An aspartate on an arginine-rich sheet was the most distinctive residue of this site, on the molybdenum cofactor oxidoreductase dimerisation domain-containing protein from Streptomyces. All structures and binding effects here were computed, not measured.

Target: MASQGLPLLFPRYDVPTDGMKTVPAKNGQRIGLAATGHAGYAPGQLTAAKVSFSYDGGETWHAATTAQQGGRWSATVDHADAAGESVTLRTELADANGTSVVQTVDDAYAVR

Starting 88-residue minibinder: SKKRKKITPEEMFNKLLPVIKNMSEEEQKALREDLKRKLERYLEFYGDDPNVTDKELLEIVDFKFDDYEDDIKKILFEVYKEYKKQLQ

Co-folded model of the target and the binder:
């Protein structure tokens, strides 16, 4: 008896950090967004992405701009005044099969 | 069809040598490590996907190498573009 994987999405992030897991203190920092499925689930095309970032462990949030190009998603985050901060990301993704996820990643990267 | 080439850090670094001639040996070593890390993340995230458009690729190179001079980013874009072309 074969089974299909549960329809679960796991966000993936392409953050262009240095070797110390940091990004520069600037506005317009781009982050690539994708999703993988759990245990045999093949995600549908991503149809929505919402990204927020926090410097205080999720007490307050700033919205990132998201964009889709050719079925690929990215977010743009603004860190010009945030040197020394640790960044928490919150990401909401949905695919064309109606599967969605909300993920919060504490200390995803730091700002130098 | 032929086995497609993978982008390597050595290929990227060798293409950059003419434009980085004033960097110290230590700076060149740091650049090589950064190229390796970013290439590994590119391959992990985008794989060998032949459907990455040239516009997408330009944007990816631009944000992944944002700290680099435009000369360097231009060369990196052409190397990634040639790799993508070879996937056809």
């Amino acid at each position: 008896m074969a089974s299909q994987g549960l329809p679960l999405l796991f966000p993936r992030y392409d953050v262009p950090t240095d070797g110390m897991k940091t990004v520069p203190a600037k506005n317009g920092q781009r982050i690539g967004l994708a999703a993988t499925g759990h245990a045999g689930y093949a995600p549908g095309q991503l149809t929505a992405a919402k990204v927020s970032f926090s410097y205080d462990g999720g007490e307050t949030w700033h919205a990132a701009t998201t964009a889709q190009q050719g079925g690929r998603w990215s977010a743009t985050v603004d860190h010009a005044d945030a040197a020394g901060e640790s960044v928490t990301l919150r990401t909401e993704l949905a695919d064309a099969n109606g599967t969605s996820v909300v993920q919060t990643v504490d200390d995803a990267y730091a700002v130098r | 069809s032929k086995k497609r080439k993978k982008i390597t850090p050595e290929e990227m670094f060798n293409k950059l040598l003419p434009v980085i001639k004033n960097m110290s040996e230590e700076e060149q070593k740091a650049l090589r490590e950064d190229l390796k890390r970013k290439l590994e993340r590119y391959l992990e995230f985008y794989g060998d996907d032949p459907n990455v458009t040239d516009k997408e690729l330009l944007e990816i190179v631009d944000f992944k190498f944002d700290d680099y001079e435009d000369d360097i980013k231009k060369i990196l874009f052409e190397v990634y573009k040639e790799y993508k072309k070879q996937l056809q």

That aspartate was the target's Asp14. Each mutant was compared with the reference, meaning the best design so far, initially the starting one.

## Mutant 1

Changing arginine 37 to glutamate and tyrosine 46 to lysine, both in helix 2, was expected to hurt. Arg37 had hydrogen-bonded to the target's Thr17 backbone and lain against Asp18 and Gly19, while Tyr46 had hydrogen-bonded to target Asp14. The mutant could not be placed reliably, perhaps because each new charge faced a like one nearby.

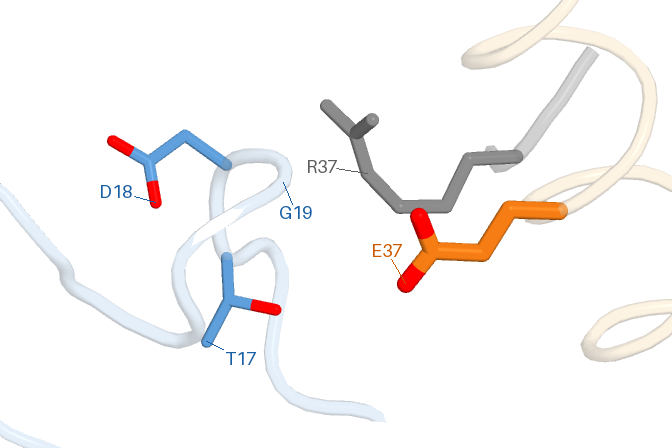
Arginine 37 to glutamate near Thr17, Asp18 and Gly19, with the old side chain gray, the new orange and target residues blue. In every panel, a dashed line is a polar contact in that particular model; some don't hold up in repeat predictions, and the text doesn't count them.

## Mutant 2

With phenylalanine 63 to aspartate and lysine 64 to tyrosine, in helix 3, the predicted effect was positive. Phe63 had rested on target Asp14, Pro16 and Arg30, whereas Asp63 formed salt bridges with target Lys26 and Arg30. Tyr64 replaced lysine's salt bridge to Asp14 with a hydrogen bond and covered Asp14 and Pro16, apparently inheriting the aromatic role. The binder's Arg41 also gained a bridge to Asp14. This became the reference.

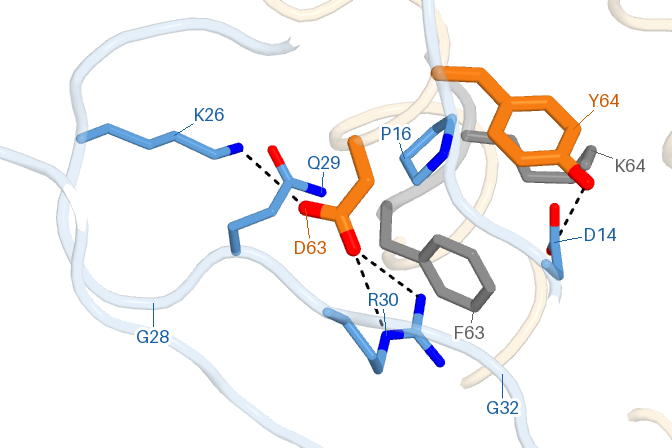
Phenylalanine 63 to aspartate and lysine 64 to tyrosine, with target Asp14, Pro16, Lys26 and Arg30.

## Mutant 3

Arginine 37 to glutamine plus aspartate 67 to tyrosine was expected to enhance affinity greatly. Gln37 gave up arginine's contacts with target Asp18 and Gly19, and Tyr67, in the loop after helix 3, settled against Asp18. The binder's Asp66 left target Lys26 to take over Asp67's bridge to target Arg112, while binder Lys38 hydrogen-bonded to the target's Thr17 backbone. The ring probably added packing without sacrificing that charge pair. Both substitutions were carried forward.

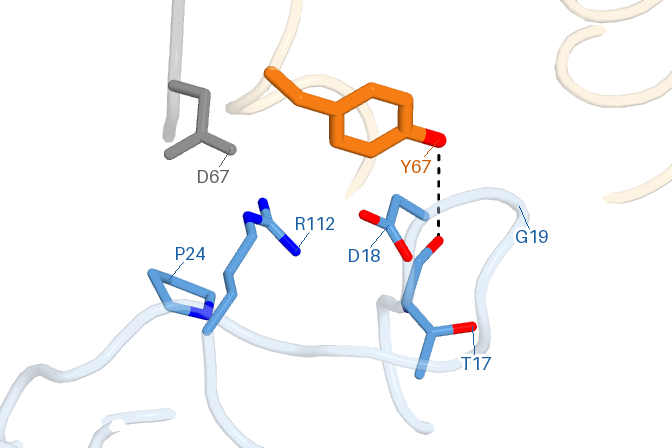
Aspartate 67 to tyrosine, with target Thr17, Asp18 and Arg112.

## Mutant 4

Glutamate 44 to tyrosine with aspartate 63 to glutamate had a negative predicted effect. In helix 2, Tyr44 merely leaned on target Arg12, where glutamate had formed a salt bridge. The longer Glu63 kept target Pro16 and Lys26 and also reached Arg30, so the lost bridge looked the likelier cost.

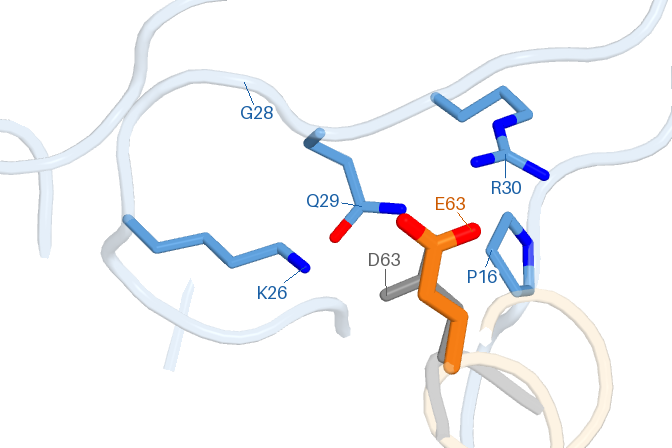
Aspartate 63 to glutamate, with target Pro16, Lys26 and Arg30.

## Mutant 5

Glutamate 44 to lysine and valine 52 to threonine were together expected to hurt badly. No dependable complex emerged. Val52, in the loop between helices 2 and 3, had only grazed target Arg72, so suspicion fell on the positive charge replacing target Arg12's acidic partner.

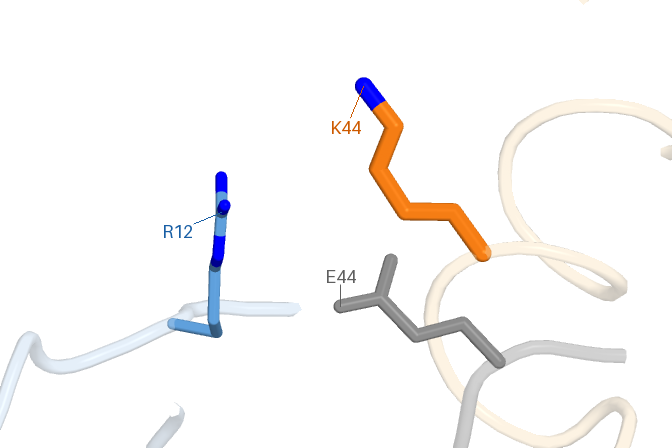
Glutamate 44 to lysine beside target Arg12.

## Mutant 6

For asparagine 51 to aspartate with glutamate 56 to tyrosine, the predicted effect was strongly negative. Loop position 51 was marginal before and after, drifting from target Gln69 and Arg72 to Gly70. Glu56, in helix 3, had bridged target Arg30 and Arg72, but tyrosine only brushed Arg30. A new bridge from binder Asp63 to Arg30 apparently could not compensate.

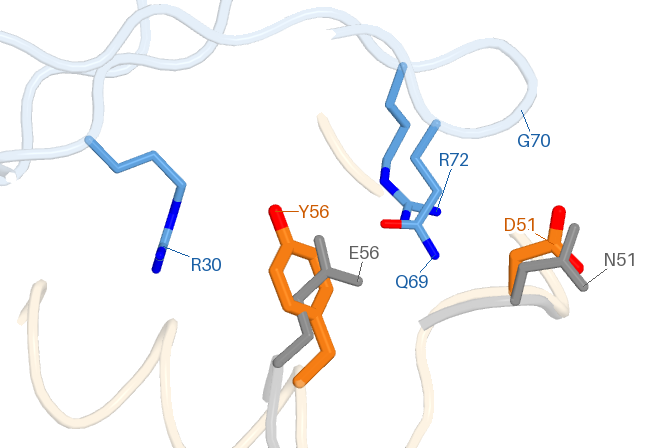
Asparagine 51 to aspartate and glutamate 56 to tyrosine, with target Arg30, Gly70 and Arg72.

## Mutant 7

Combining glutamate 44 to arginine, aspartate 63 to glutamate and tyrosine 67 to glutamine was expected to reduce affinity sharply. The binding arrangement became uncertain. Arg44 could have repelled target Arg12, and Gln67 lacked the ring that had covered target Asp18, while position 63 at least stayed acidic.

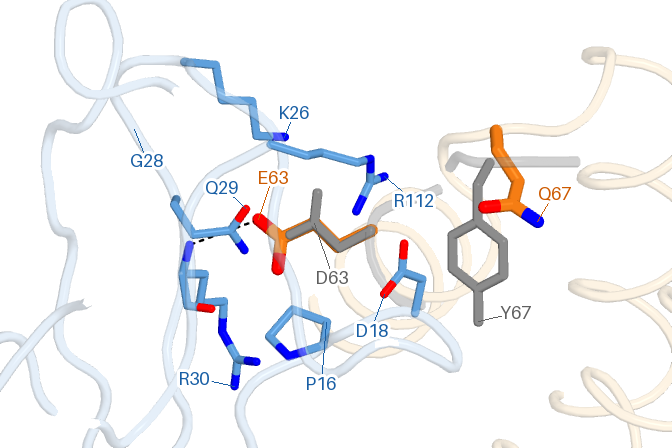
Aspartate 63 to glutamate and tyrosine 67 to glutamine, with target Asp18, Lys26 and Arg30.

## Mutant 8

Arginine 41 to phenylalanine plus glutamate 59 to leucine gave a large negative predicted effect. From helix 2, Arg41 had bridged target Asp14 and hydrogen-bonded to the Val15 backbone. From helix 3, Glu59 had paired with target Arg30. Neither hydrophobic replacement could supply those bonds, which may explain why no convincing complex formed.

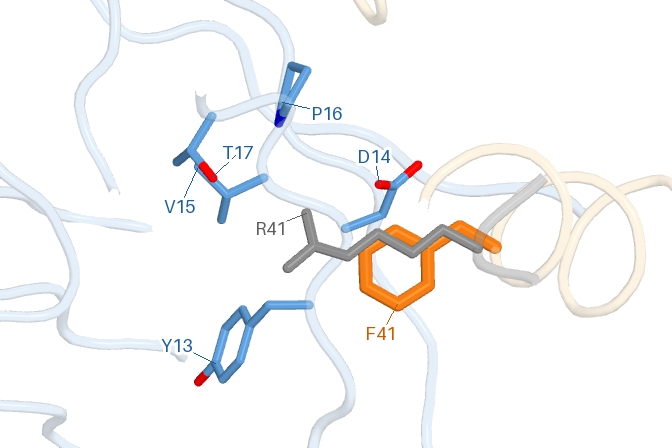
Arginine 41 to phenylalanine, with target Asp14 and Val15.

## Mutant 9

Changing phenylalanine 45 to leucine and tyrosine 46 to phenylalanine was expected to hurt considerably. Phe45, in helix 2, had spanned two target strands, touching Arg12, Tyr13, Asp14, Gly32, Leu33 and Ala34. Tyr46 had by now come to rest on target Arg72. The mutant had no trustworthy placement. Glycine and alanine leave a shallow surface that plausibly suited a flat ring better than branched leucine, though the missing hydroxyl at 46 may also have mattered.

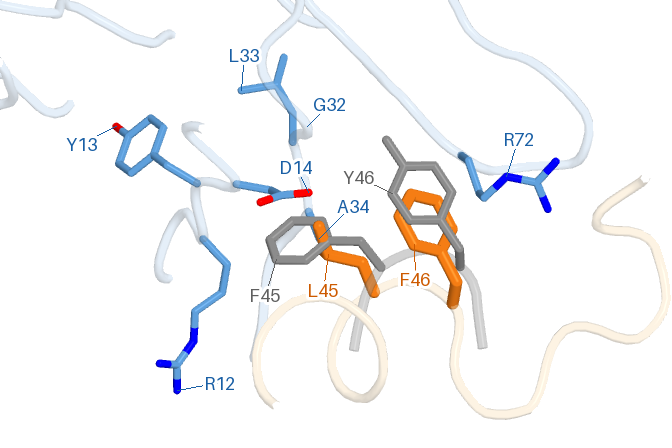
Phenylalanine 45 to leucine and tyrosine 46 to phenylalanine, with target Tyr13, Gly32, Ala34 and Arg72.

## Mutant 10

The predicted effect of arginine 41 to alanine, phenylalanine 45 to leucine and glutamate 59 to glycine was strongly negative. These removed partners of target Asp14 and Arg30 along with the ring on the sheet, and glycine can destabilise a helix. With no reliable complex, their contributions could not be separated.

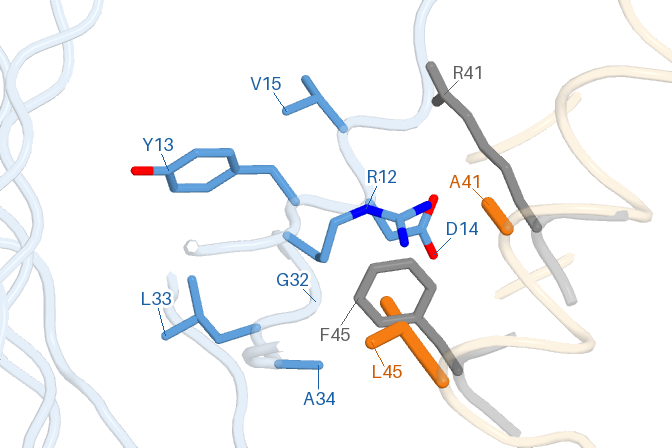
Arginine 41 to alanine and phenylalanine 45 to leucine, with target Asp14, Val15 and Gly32.

## Mutant 11

Glutamate 44 to tyrosine with phenylalanine 45 to threonine was expected to reduce affinity greatly. The binder's position became doubtful. Tyr44 had been milder in mutant 4, suggesting that beyond the lost bridge to target Arg12, threonine was too small to cover the sheet.

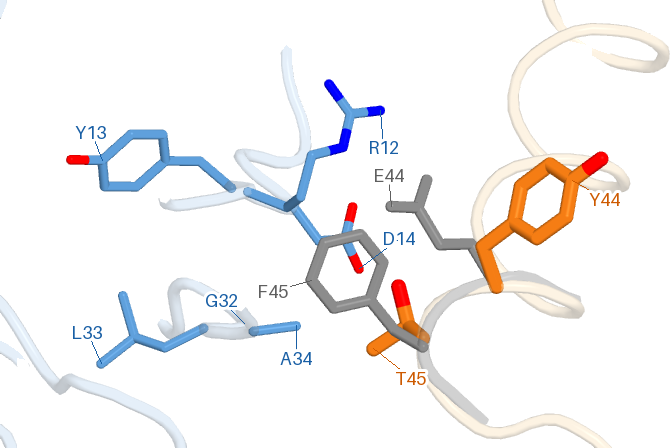
Glutamate 44 to tyrosine and phenylalanine 45 to threonine, laid onto the earlier design's pose near target Arg12 and Gly32.

## Mutant 12

Aspartate 63 to glutamate with tyrosine 83 to phenylalanine was predicted to be about neutral. Glu63 retained target Pro16 and Lys26 and added a bridge to Arg30, while position 83, in helix 4, made no lasting target contact either way. Either acid seemed acceptable at 63, pointing to position 44 in mutants 4 and 7, possibly with 67 in the latter. The reference stayed.

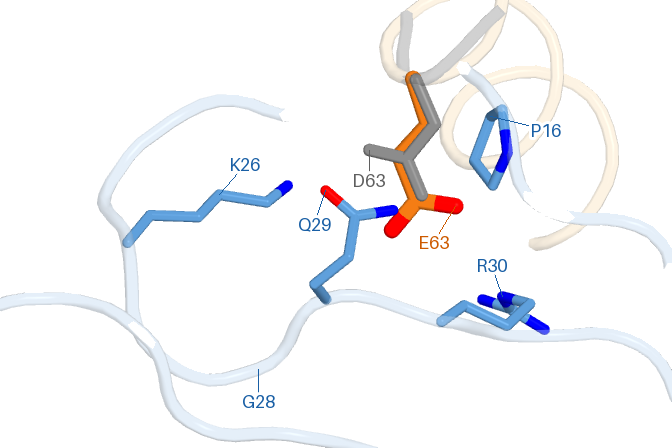
Aspartate 63 to glutamate among target Pro16, Lys26 and Arg30.

## Mutant 13

Tyrosine 46 to glutamine and asparagine 51 to phenylalanine were expected to hurt severely. The ring against target Arg72 was gone, and a bulky hydrophobe occupied a loop position that had scarcely reached target Gln69 and Arg72. Either could have left the complex unresolved, as it was here.

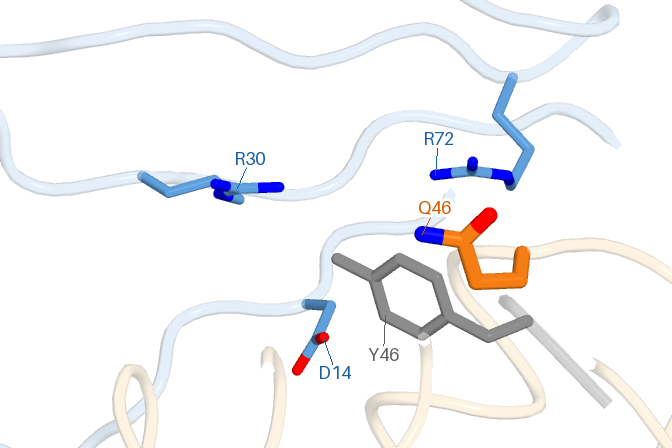
Tyrosine 46 to glutamine, laid onto the earlier design's pose near target Asp14, Arg30 and Arg72.

## Mutant 14

Arginine 41 to asparagine, aspartate 54 to glutamate and lysine 55 to glutamate were together expected to help. Asn41 kept a hydrogen bond to target Asp14 but lost arginine's salt bridge and its bond to the Val15 backbone. Positions 54 and 55, in helix 3, had no stable target contact before or after. The contacts did not explain the gain, although a more negative binder may have suited this basic surface. All three entered the reference.

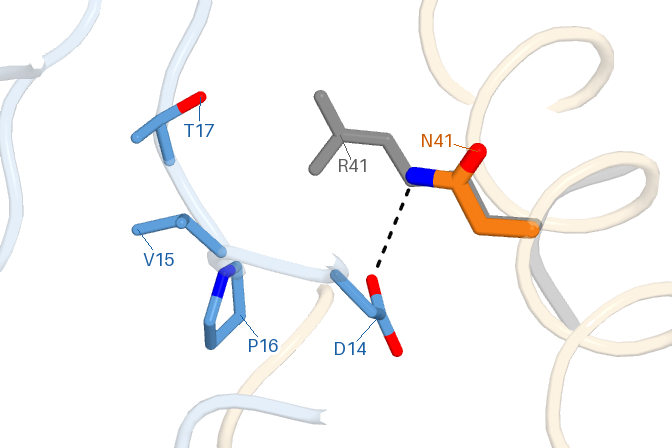
Arginine 41 to asparagine, with target Asp14 and Val15.

## Mutant 15

Phenylalanine 45 to leucine with aspartate 66 to serine had a strongly negative predicted effect. Asp66 had touched target Pro24 and bridged Arg112, a pairing neutral serine could not reproduce. As with each earlier mutant carrying Leu45, no credible complex was found.

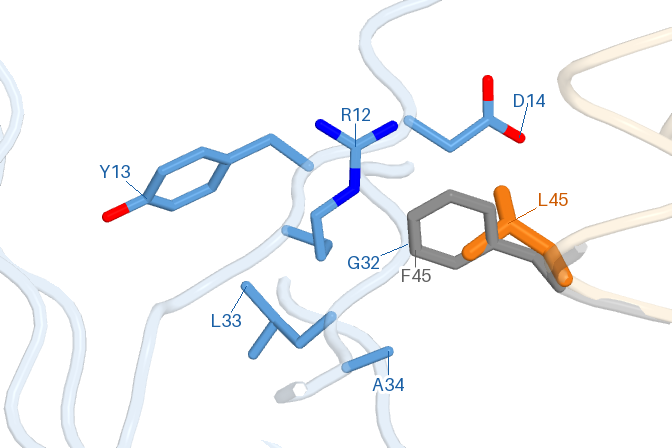
Phenylalanine 45 to leucine, laid onto the earlier design's pose near target Tyr13, Gly32 and Ala34.

## Mutant 16

Aspartate 63 to serine plus aspartate 66 to serine was expected to reduce affinity substantially. Ser63 traded target Pro16 and the Lys26 bridge for a hydrogen bond to Gln29. Ser66 kept target Pro24 but lost Arg112, and binder Tyr67 let go of the target's Thr17 backbone. New contacts elsewhere, including binder Tyr46 and Ile60 with target Arg30, apparently could not replace the charge pairs.

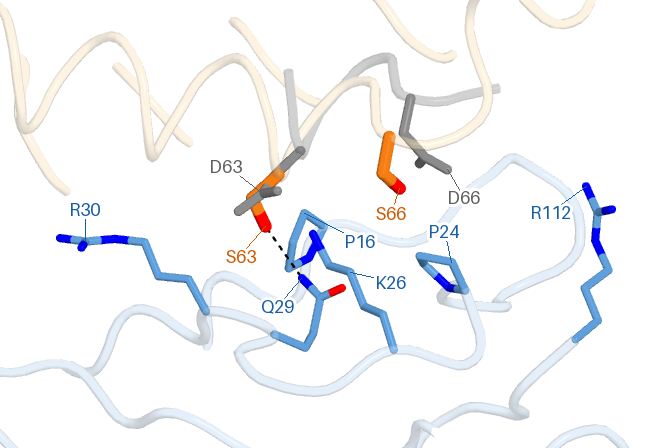
Aspartate 63 to serine and aspartate 66 to serine, with target Lys26, Gln29 and Arg112.

## Mutant 17

Phenylalanine 45 to tyrosine and tyrosine 64 to phenylalanine were expected to hurt greatly. Though only hydroxyls changed, the binder could not be positioned with confidence. The added one may have crowded the target's sheet, while the removed one had presumably supplied Tyr64's hydrogen bond to target Asp14.

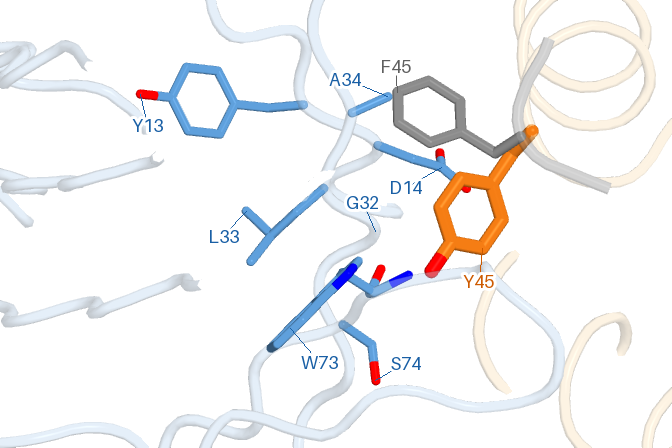
Phenylalanine 45 to tyrosine, laid onto the earlier design's pose near target Gly32, Ala34 and Trp73.

## What the predictions favored

Mutant 14 was the best overall, combining its substitutions with those of mutants 2 and 3. Its modelled interface was confident, and its predicted binding far better than the start's.

Final sequence: SKKRKKITPEEMFNKLLPVIKNMSEEEQKALREDLKQKLENYLEFYGDDPNVTEEELLEIVDDYFDYYEDDIKKILFEVYKEYKKQLQ

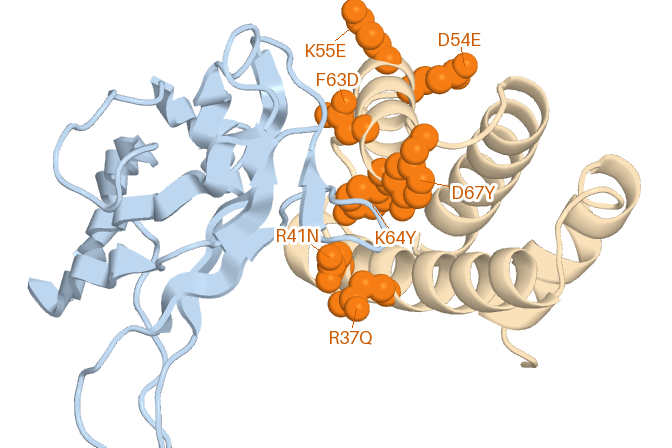
The final complex, with the target pale blue, the binder pale orange and side chains differing from the start as orange spheres.

Since substitutions always came in groups, individual preferences remained inferences. The predictions favored phenylalanine at binder position 45, over the target's Gly32 patch, and tyrosines at 46, 64 and 67, against target Arg72, Pro16 and Asp18 respectively. Target Asp14 was well served by neutral hydrogen bonds from binder Asn41 and Tyr64, and the target's Thr17 backbone by binder Lys38 and Tyr67.

Around these, the predictions favored binder acids facing target bases: Glu44 for Arg12, Asp49 and Glu56 for Arg72, Glu56 and Glu59 for Arg30, either acid at 63 for Lys26, and Asp66 for Arg112. The changes to avoid were neutralising or reversing those acids, replacing Phe45 even conservatively, and removing the interface tyrosines' rings or hydroxyls.